Mutating a minibinder against a putative signal-transduction protein from Gammaproteobacteria

Target sequence: MSKVQDIFQREFPRLQQDDTIVQAVQQLRQFNLTGAPVFDKDNNLVGYLSEQDCLAAMLHASYFCSLHNTIAQVMSKKVVTVLTSDSVVDSAVIFTSLHLHQLPVLENGVVVGVLNRGQVVRALEASLGDCFGGERAA

Starting binder sequence: NNETPEEAVERVKKTGEPVEIEVIKDGEPYRIFIEKLPSGKYAMSMTRVKTGEQVGAEVTKASMLLKDLNELIAEN

Predicted starting complex, target first:
Amino acid sequence: MSKVQDIFQREFPRLQQDDTIVQAVQQLRQFNLTGAPVFDKDNNLVGYLSEQDCLAAMLHASYFCSLHNTIAQVMSKKVVTVLTSDSVVDSAVIFTSLHLHQLPVLENGVVVGVLNRGQVVRALEASLGDCFGGERAA
Amino acid sequence: NNETPEEAVERVKKTGEPVEIEVIKDGEPYRIFIEKLPSGKYAMSMTRVKTGEQVGAEVTKASMLLKDLNELIAEN
Repeated sequence: MSKVQDIFQREFPRLQQDDTIVQAVQQLRQFNLTGAPVFDKDNNLVGYLSEQDCLAAMLHASYFCSLHNTIAQVMSKKVVTVLTSDSVVDSAVIFTSLHLHQLPVLENGVVVGVLNRGQVVRALEASLGDCFGGERAA
Repeated sequence: NNETPEEAVERVKKTGEPVEIEVIKDGEPYRIFIEKLPSGKYAMSMTRVKTGEQVGAEVTKASMLLKDLNELIAEN
């Protein structure tokens, strides 16, 4: 497993930037994900929303007893992505160095899925079995 | 600390080792981090020192590294 195409997840919530944070949290829970890419009405990737972003907005809203923020108001607008053809090892360094948990996966300019940190960990675990099995016990 | 973004880019390209510098924007310190990826691309991030909040992140190719870093700083 050396490429993103071998390990990414095709099923993910397509968050809409005008939806509420409450709707986003429900969708993230349904997919058991800690974040998801955000789209406009024309299906362009316009941002990324994490559980951390949601938590910050929800905590702030508790002082006003209401949560009316849209995803667009809370999301990160600059999104780090990877291609289906990109290296899993590059993705591993991106996750550790940039403190990210998920990367939208692009193919021909279109978001085709998401790559989660756990999928990369499992792929690297398999590779480490090859490296360490001959020299030291696991 | 006294290293400019231009000098940090040159150092990461020359040494291949991660670099971290501090920049002051609007009177507030931010930490800039740059790391060369195995593919030869570069990962970079900008973090607000007082809160630890990462305010921006980007992956770019070597030829665009300085330009994209300056844009990351200017935009955040």

All structures and binding effects here, however plausible, are computed predictions and not measurements.

1. L37I+P38K+Q54H is predicted to be strongly unfavorable for binding, so the starting design remains the baseline, the best design so far. In that design, binder loop residues Leu37 and Pro38 together cover target helix residues Val89, Asp90, Val93 and Ile94, while binder Gln54 hydrogen-bonds to the backbone of target Leu98. The variant has no reliable placement, perhaps because reshaping the loop and adding a charge spoils a largely hydrophobic fit.

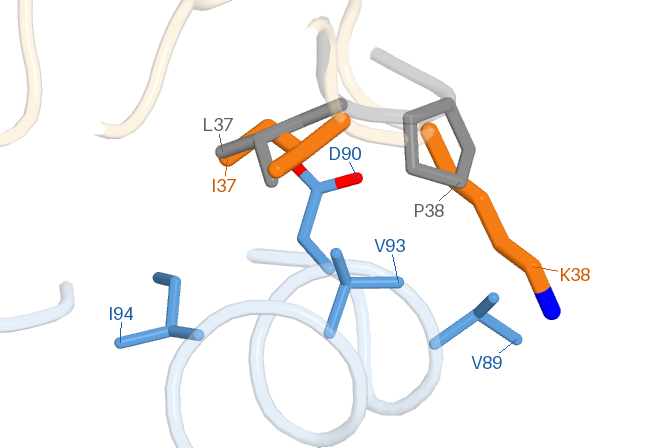
L37I and P38K near target Val89, Asp90, Val93 and Ile94, overlaid on the baseline pose, with old side chains gray, new ones orange and target residues blue. These views use one predicted model apiece and draw its polar contacts as dashes; the discussion ignores those that don't recur across predictions.

2. Judged against the baseline, the S39D+M46L+N70L variant's modelled hold is far looser, and its position is uncertain. Binder Ser39 hydrogen-bonds to target Asp90 through both backbone and side chain. Aspartate would put like charges together, making it the likeliest cause, since binder Met46 and Asn70 have no lasting target contact.

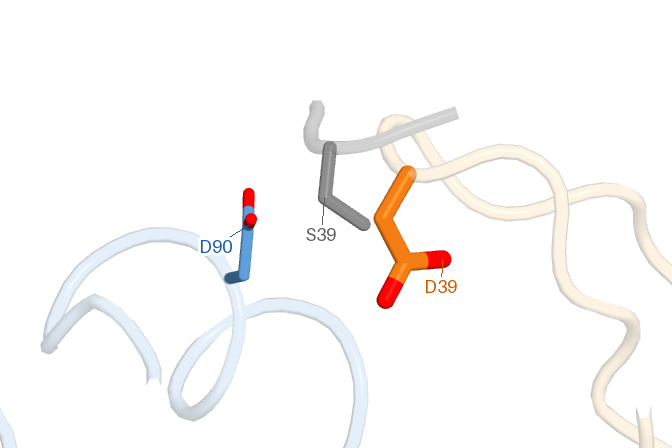
S39D beside target Asp90.

3. V55I+A57I is a probable improvement in predicted binding and becomes the baseline. In the binder's fourth strand, Ala57 reaches only target Leu98, whereas Ile57 also meets Val80 and Leu100. The larger side chain plausibly buries more hydrophobic surface. Position 55 stays off the target before and after, though an indirect contribution is possible.

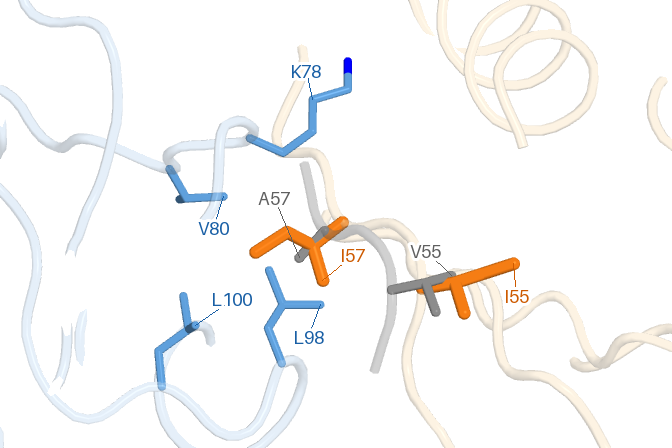
A57I and V55I with target Lys78, Val80, Leu98 and Leu100.

4. Relative to the baseline, S39D+A43K+M44I makes the computed interaction much weaker, with no dependable pose. Aspartate again replaces the serine facing target Asp90. In the binder's third strand, a long, charged lysine replaces Ala43, which rests against target Leu98, while Met44 only grazes that leucine. Either new charge could be responsible.

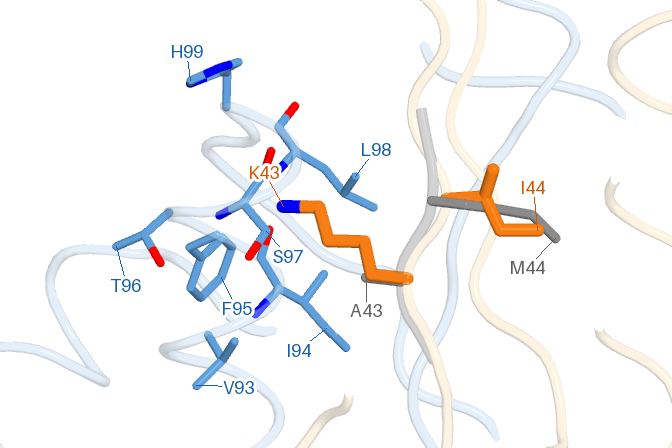
A43K and M44I near target Ser97 and Leu98, overlaid on the baseline pose.

5. With M44W+Q54Y+E75W, predicted affinity drops sharply. Binder Tyr54 merely brushes target Leu98 and His99, losing the glutamine's backbone hydrogen bond. Trp75, in the binder's second helix, gives up the salt bridge from Glu75 to target Lys78, and Trp44 remains as peripheral as the methionine. The aromatic bulk apparently buys nothing to replace the polar contacts.

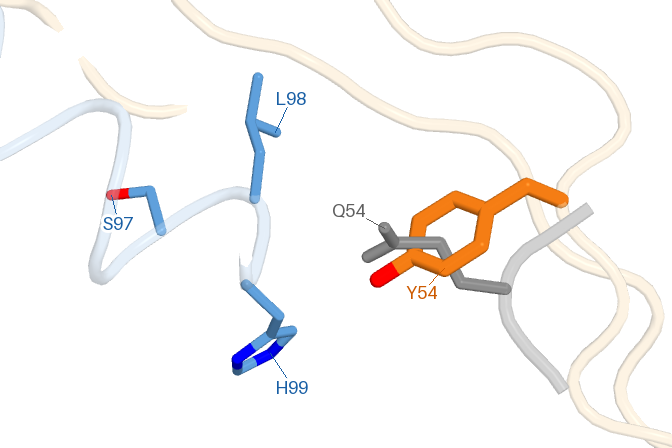
Q54Y with target Ser97, Leu98 and His99.

6. The modelled effect of E35R+A43E+Q54V is highly unfavorable for binding, and the complex cannot be placed with confidence. The mutations replace binder Glu35, a loop residue hydrogen-bonded to target Ser97, and put a charge where Ala43 meets target Leu98. Valine also lacks a polar group to reproduce Gln54's hydrogen bond. Any of these could contribute.

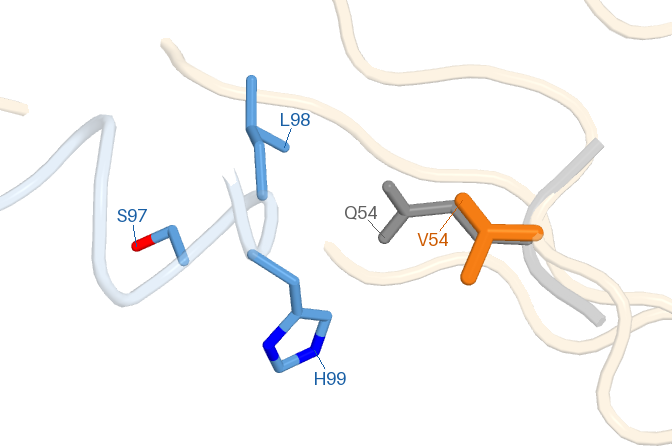
Q54V near target Ser97, Leu98 and His99, overlaid on the baseline pose.

7. The S39D+A43E+V59I variant's expected grip is much looser than the baseline's, again without a trustworthy pose. Binder Val59 lies against target Val80 and Ile94, and isoleucine is a conservative replacement. The acids, one facing target Asp90 and one facing Leu98, are more plausible causes, although V59I cannot be judged separately.

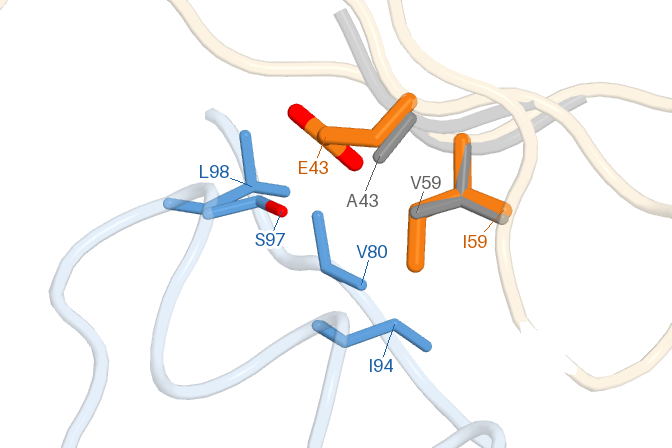
V59I and A43E with target Val80, Ile94, Ser97 and Leu98, overlaid on the baseline pose.

8. E35N+A43P+G56S registers as a likely gain in computed binding and is carried forward. Binder Asn35 keeps the hydrogen bond to target Ser97, and Pro43 touches Ser97 as well as Leu98, suggesting that a compact, nonpolar ring suits this spot. Ser56 skims target Lys78, where glycine made no steady contact. The gain comes even though binder Pro38 leaves target Val93 and binder Lys41 loses its salt bridge to target Asp86.

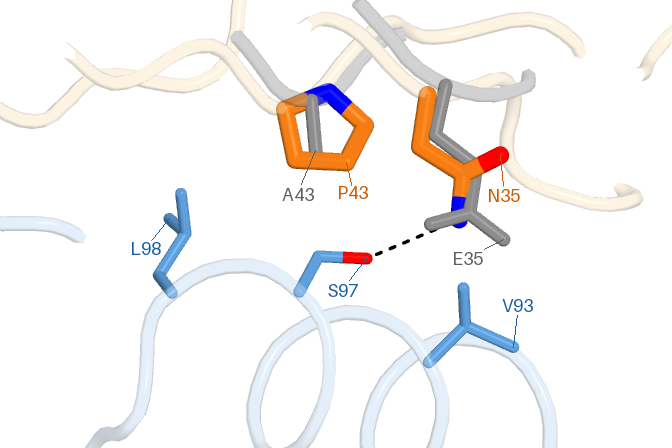
A43P and E35N with target Val93, Ser97 and Leu98.

9. Compared with the new baseline, F33M+Q54N+I57M greatly weakens the predicted interaction. In the binder's second strand, Met33 loses the phenylalanine's contact with target Ser97. Asn54, shorter than glutamine, neither bonds to target Leu98 nor lies against His99. Met57 retains isoleucine's partners, so the losses at 33 and 54 offer the more direct explanation.

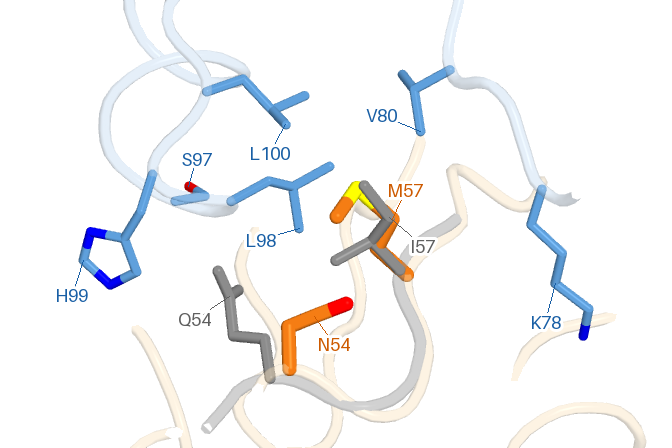
I57M and Q54N with target Val80, Leu98, His99 and Leu100.

10. For N35K+S56E+I57M, computed affinity is far down and no convincing pose emerges. Lysine replaces the binder's short hydrogen-bonding partner for target Ser97, and flexible methionine replaces branched Ile57. Glu56 might in principle pair with nearby target Lys78, but the model offers no evidence that it does.

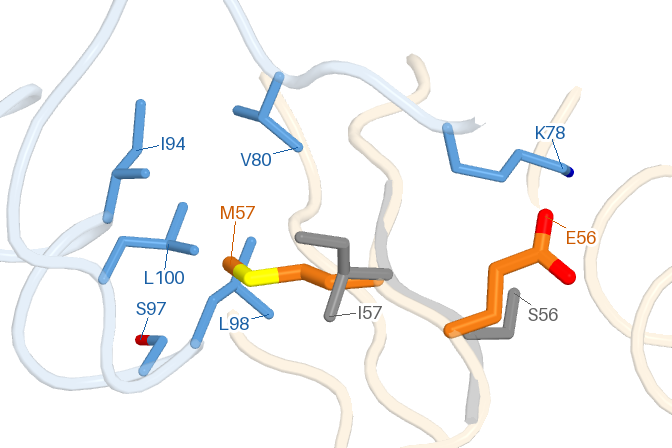
I57M and S56E near target Lys78, Val80, Leu98 and Leu100, overlaid on the baseline pose.

11. L37Q+K41R+Q54L is expected to be very unfavorable for binding, and its placement is unresolved. Binder position 37 turns polar against target Val93 and Ile94, while position 54 turns nonpolar where it bonded to the target backbone. Both mismatches seem more serious than exchanging Lys41 for another positive residue near target Asp86.

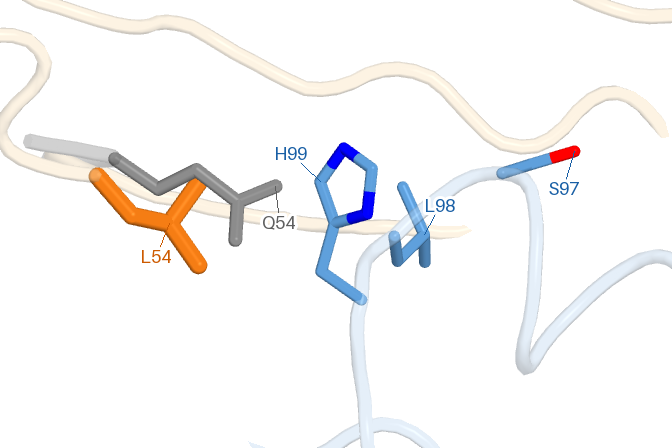
Q54L near target Ser97, Leu98 and His99, overlaid on the baseline pose.

12. Set against the baseline, the F33S+S39D variant's predicted hold is far looser, with no settled pose. Serine removes the binder's aromatic ring from target Ser97, and aspartate again confronts target Asp90. The repeated pattern with S39D supports charge repulsion, although this mutation always comes with others.

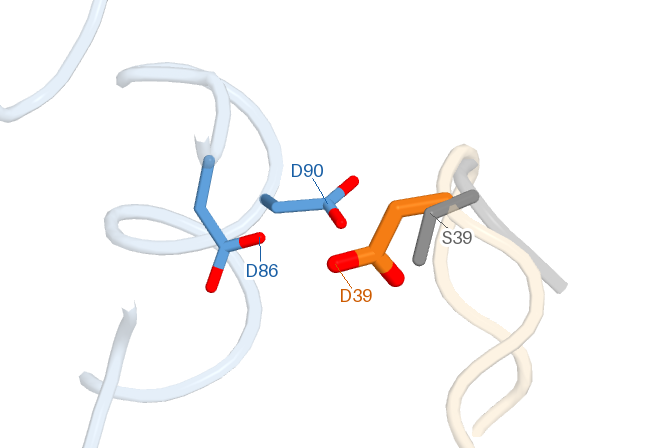
S39D with target Asp86 and Asp90, overlaid on the baseline pose.

13. F33R+L37M is a probable large impairment of modelled binding. Binder Arg33 does not stay in contact with target Ser97, and binder Asn35 now touches that serine without hydrogen-bonding to it. Met37 still covers target Asp90, Val93 and Ile94, so the damage plausibly centers on Ser97.

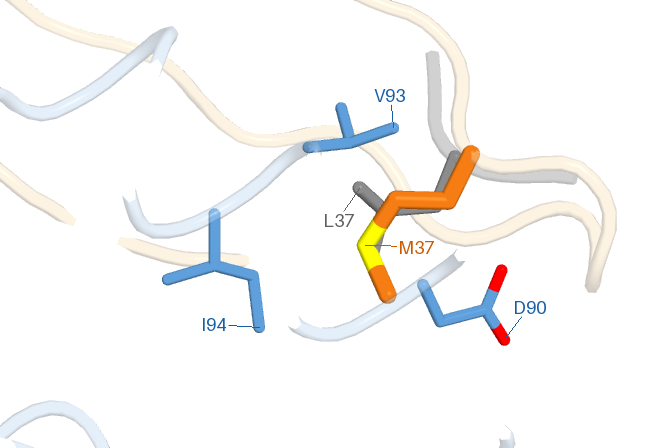
L37M with target Asp90, Val93 and Ile94.

14. Relative to the baseline, K25I+F33Y+E58L makes the predicted interaction stronger, and it becomes the new baseline. Binder Tyr33 preserves the aromatic contact with target Ser97, while position 25 remains away from the target. In the fourth strand, Glu58's salt bridge to target Lys78 gives way to Leu58 nestling against target Ile94. Hydrophobic burial may be worth more here than the ion pair, though the mutations' shares are unknown.

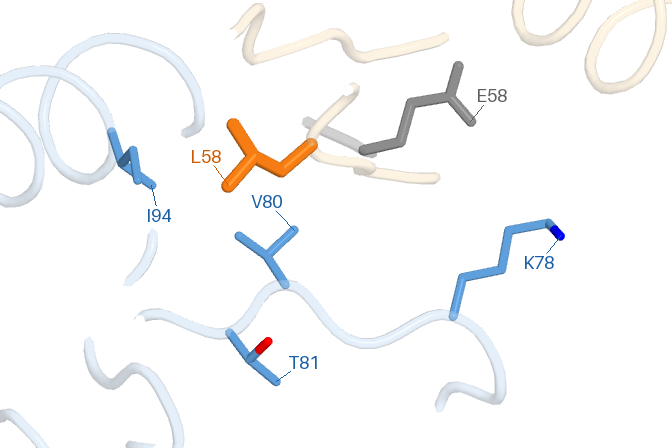
E58L with target Lys78, Val80, Thr81 and Ile94.

15. With L37I+K41R+Q54R, expected affinity falls steeply. Yet binder Ile37 keeps leucine's partners, Arg54 still bonds to the backbone of target Leu98, and Arg41 keeps the salt bridge to target Asp86, which is present again in this baseline. Binder Pro38 and Ser56 even gain contacts, with target Asp90 and Lys78 respectively. The contacts do not explain this result.

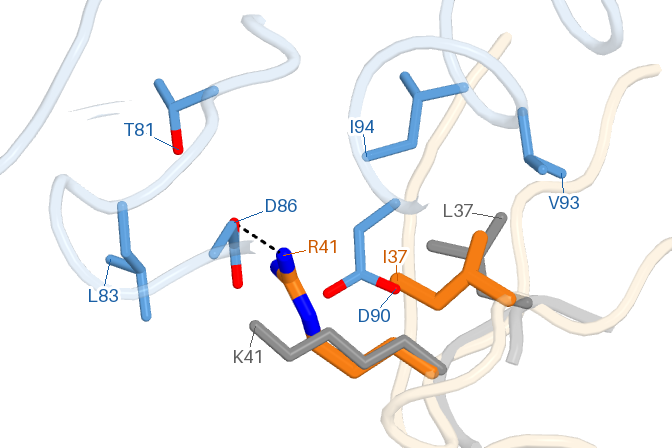
L37I and K41R with target Asp86, Asp90, Val93 and Ile94.

16. The computed effect of L37V+L58Q is unfavorable for binding. The shorter binder Val37 still meets target Asp90 and Val93 but misses Ile94. Polar Gln58 also leaves Ile94, only glancing against target Val80 and Leu98. Uncovering Ile94 probably costs more than binder Pro38 recovers through new contacts with target Val89 and Asp90.

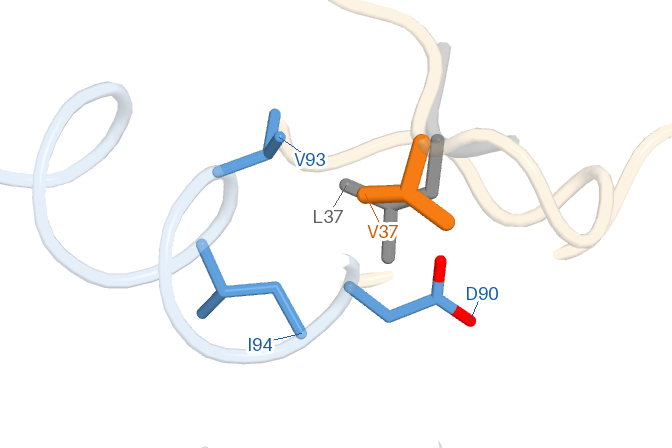
L37V with target Asp90, Val93 and Ile94.

17. Judged against the baseline, the V23I+M64D+D68N variant's modelled hold is neither appreciably firmer nor looser, and the mutations are not kept. These positions, in the binder's first strand and second helix, have no persistent target contact before or after, which fits the neutral result.

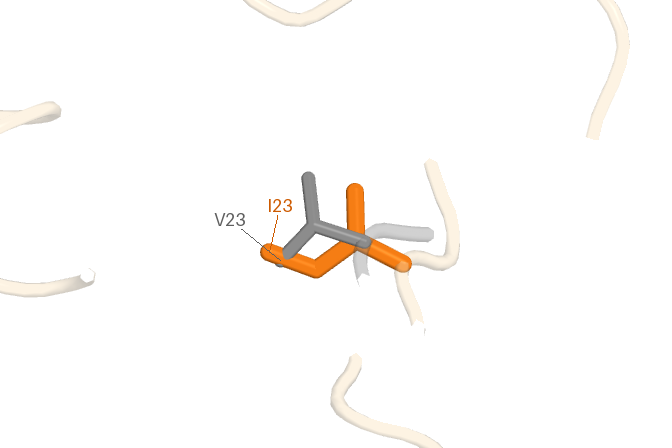
V23I, with no target residue near enough to be drawn.

18. D26E+Q54E+S56L is a probable major setback for predicted binding. Binder Glu54 lacks glutamine's amide donor and loses the hydrogen bond to the backbone of target Leu98. Position 56 trades serine's contact with Leu98 for leucine's contact with target Lys78, while loop position 26 stays clear of the target. A looser fit around Leu98 is the likely cause.

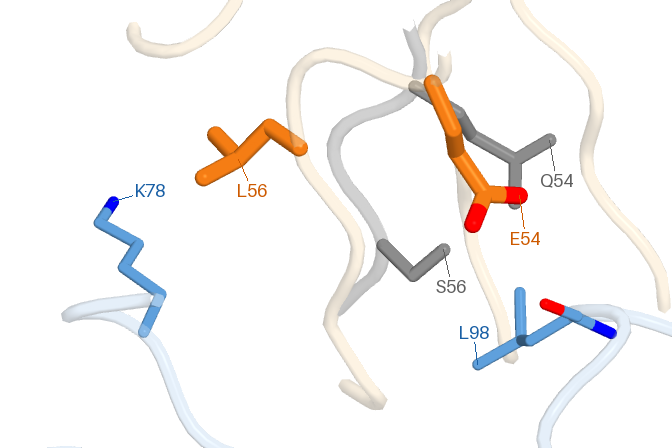
S56L and Q54E with target Lys78 and Leu98, the baseline binder overlaid on the variant's pose.

The best design overall is variant 14, which carries K25I+F33Y+E35N+A43P+V55I+G56S+A57I+E58L. It is predicted to bind far better than the starting design, and its interface is modelled with confidence.

Final binder sequence: NNETPEEAVERVKKTGEPVEIEVIIDGEPYRIYINKLPSGKYPMSMTRVKTGEQISILVTKASMLLKDLNELIAEN

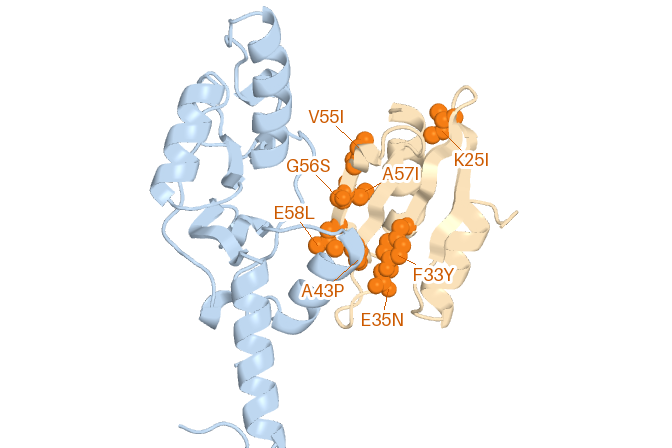
The final complex, with the target pale blue, the binder pale orange and side chains that differ from the start as orange spheres.

The predictions favor a binder that covers this target's hydrophobic patches and keeps a few well-placed polar contacts. Binder Leu37 suits the helix bearing target Asp90, Val93 and Ile94, with Leu58 adding cover for Ile94. Around target Ser97 and Leu98, the preferred set is an aromatic ring at binder position 33, a hydrogen-bonding asparagine at 35, a compact proline at 43 and a small serine at 56. Isoleucines suit binder positions 55 and 57. Both lie against target Lys78 in the final model, although Ile57 first met Val80, Leu98 and Leu100, so this strand's exact contacts are less certain.

The favored polar anchors are binder Ser39 with target Asp90 and binder Gln54 with the backbone of target Leu98. Salt bridges from binder Lys41 to target Asp86 and from binder Glu75 to target Lys78 complete the interface. The models argue against aspartate at binder position 39, a charge at 43, a positive residue at 35, loss of the ring at 33, and replacing Leu37 or Gln54, even conservatively. Because every variant combines mutations, these preferences are inferred from patterns and not from isolated effects.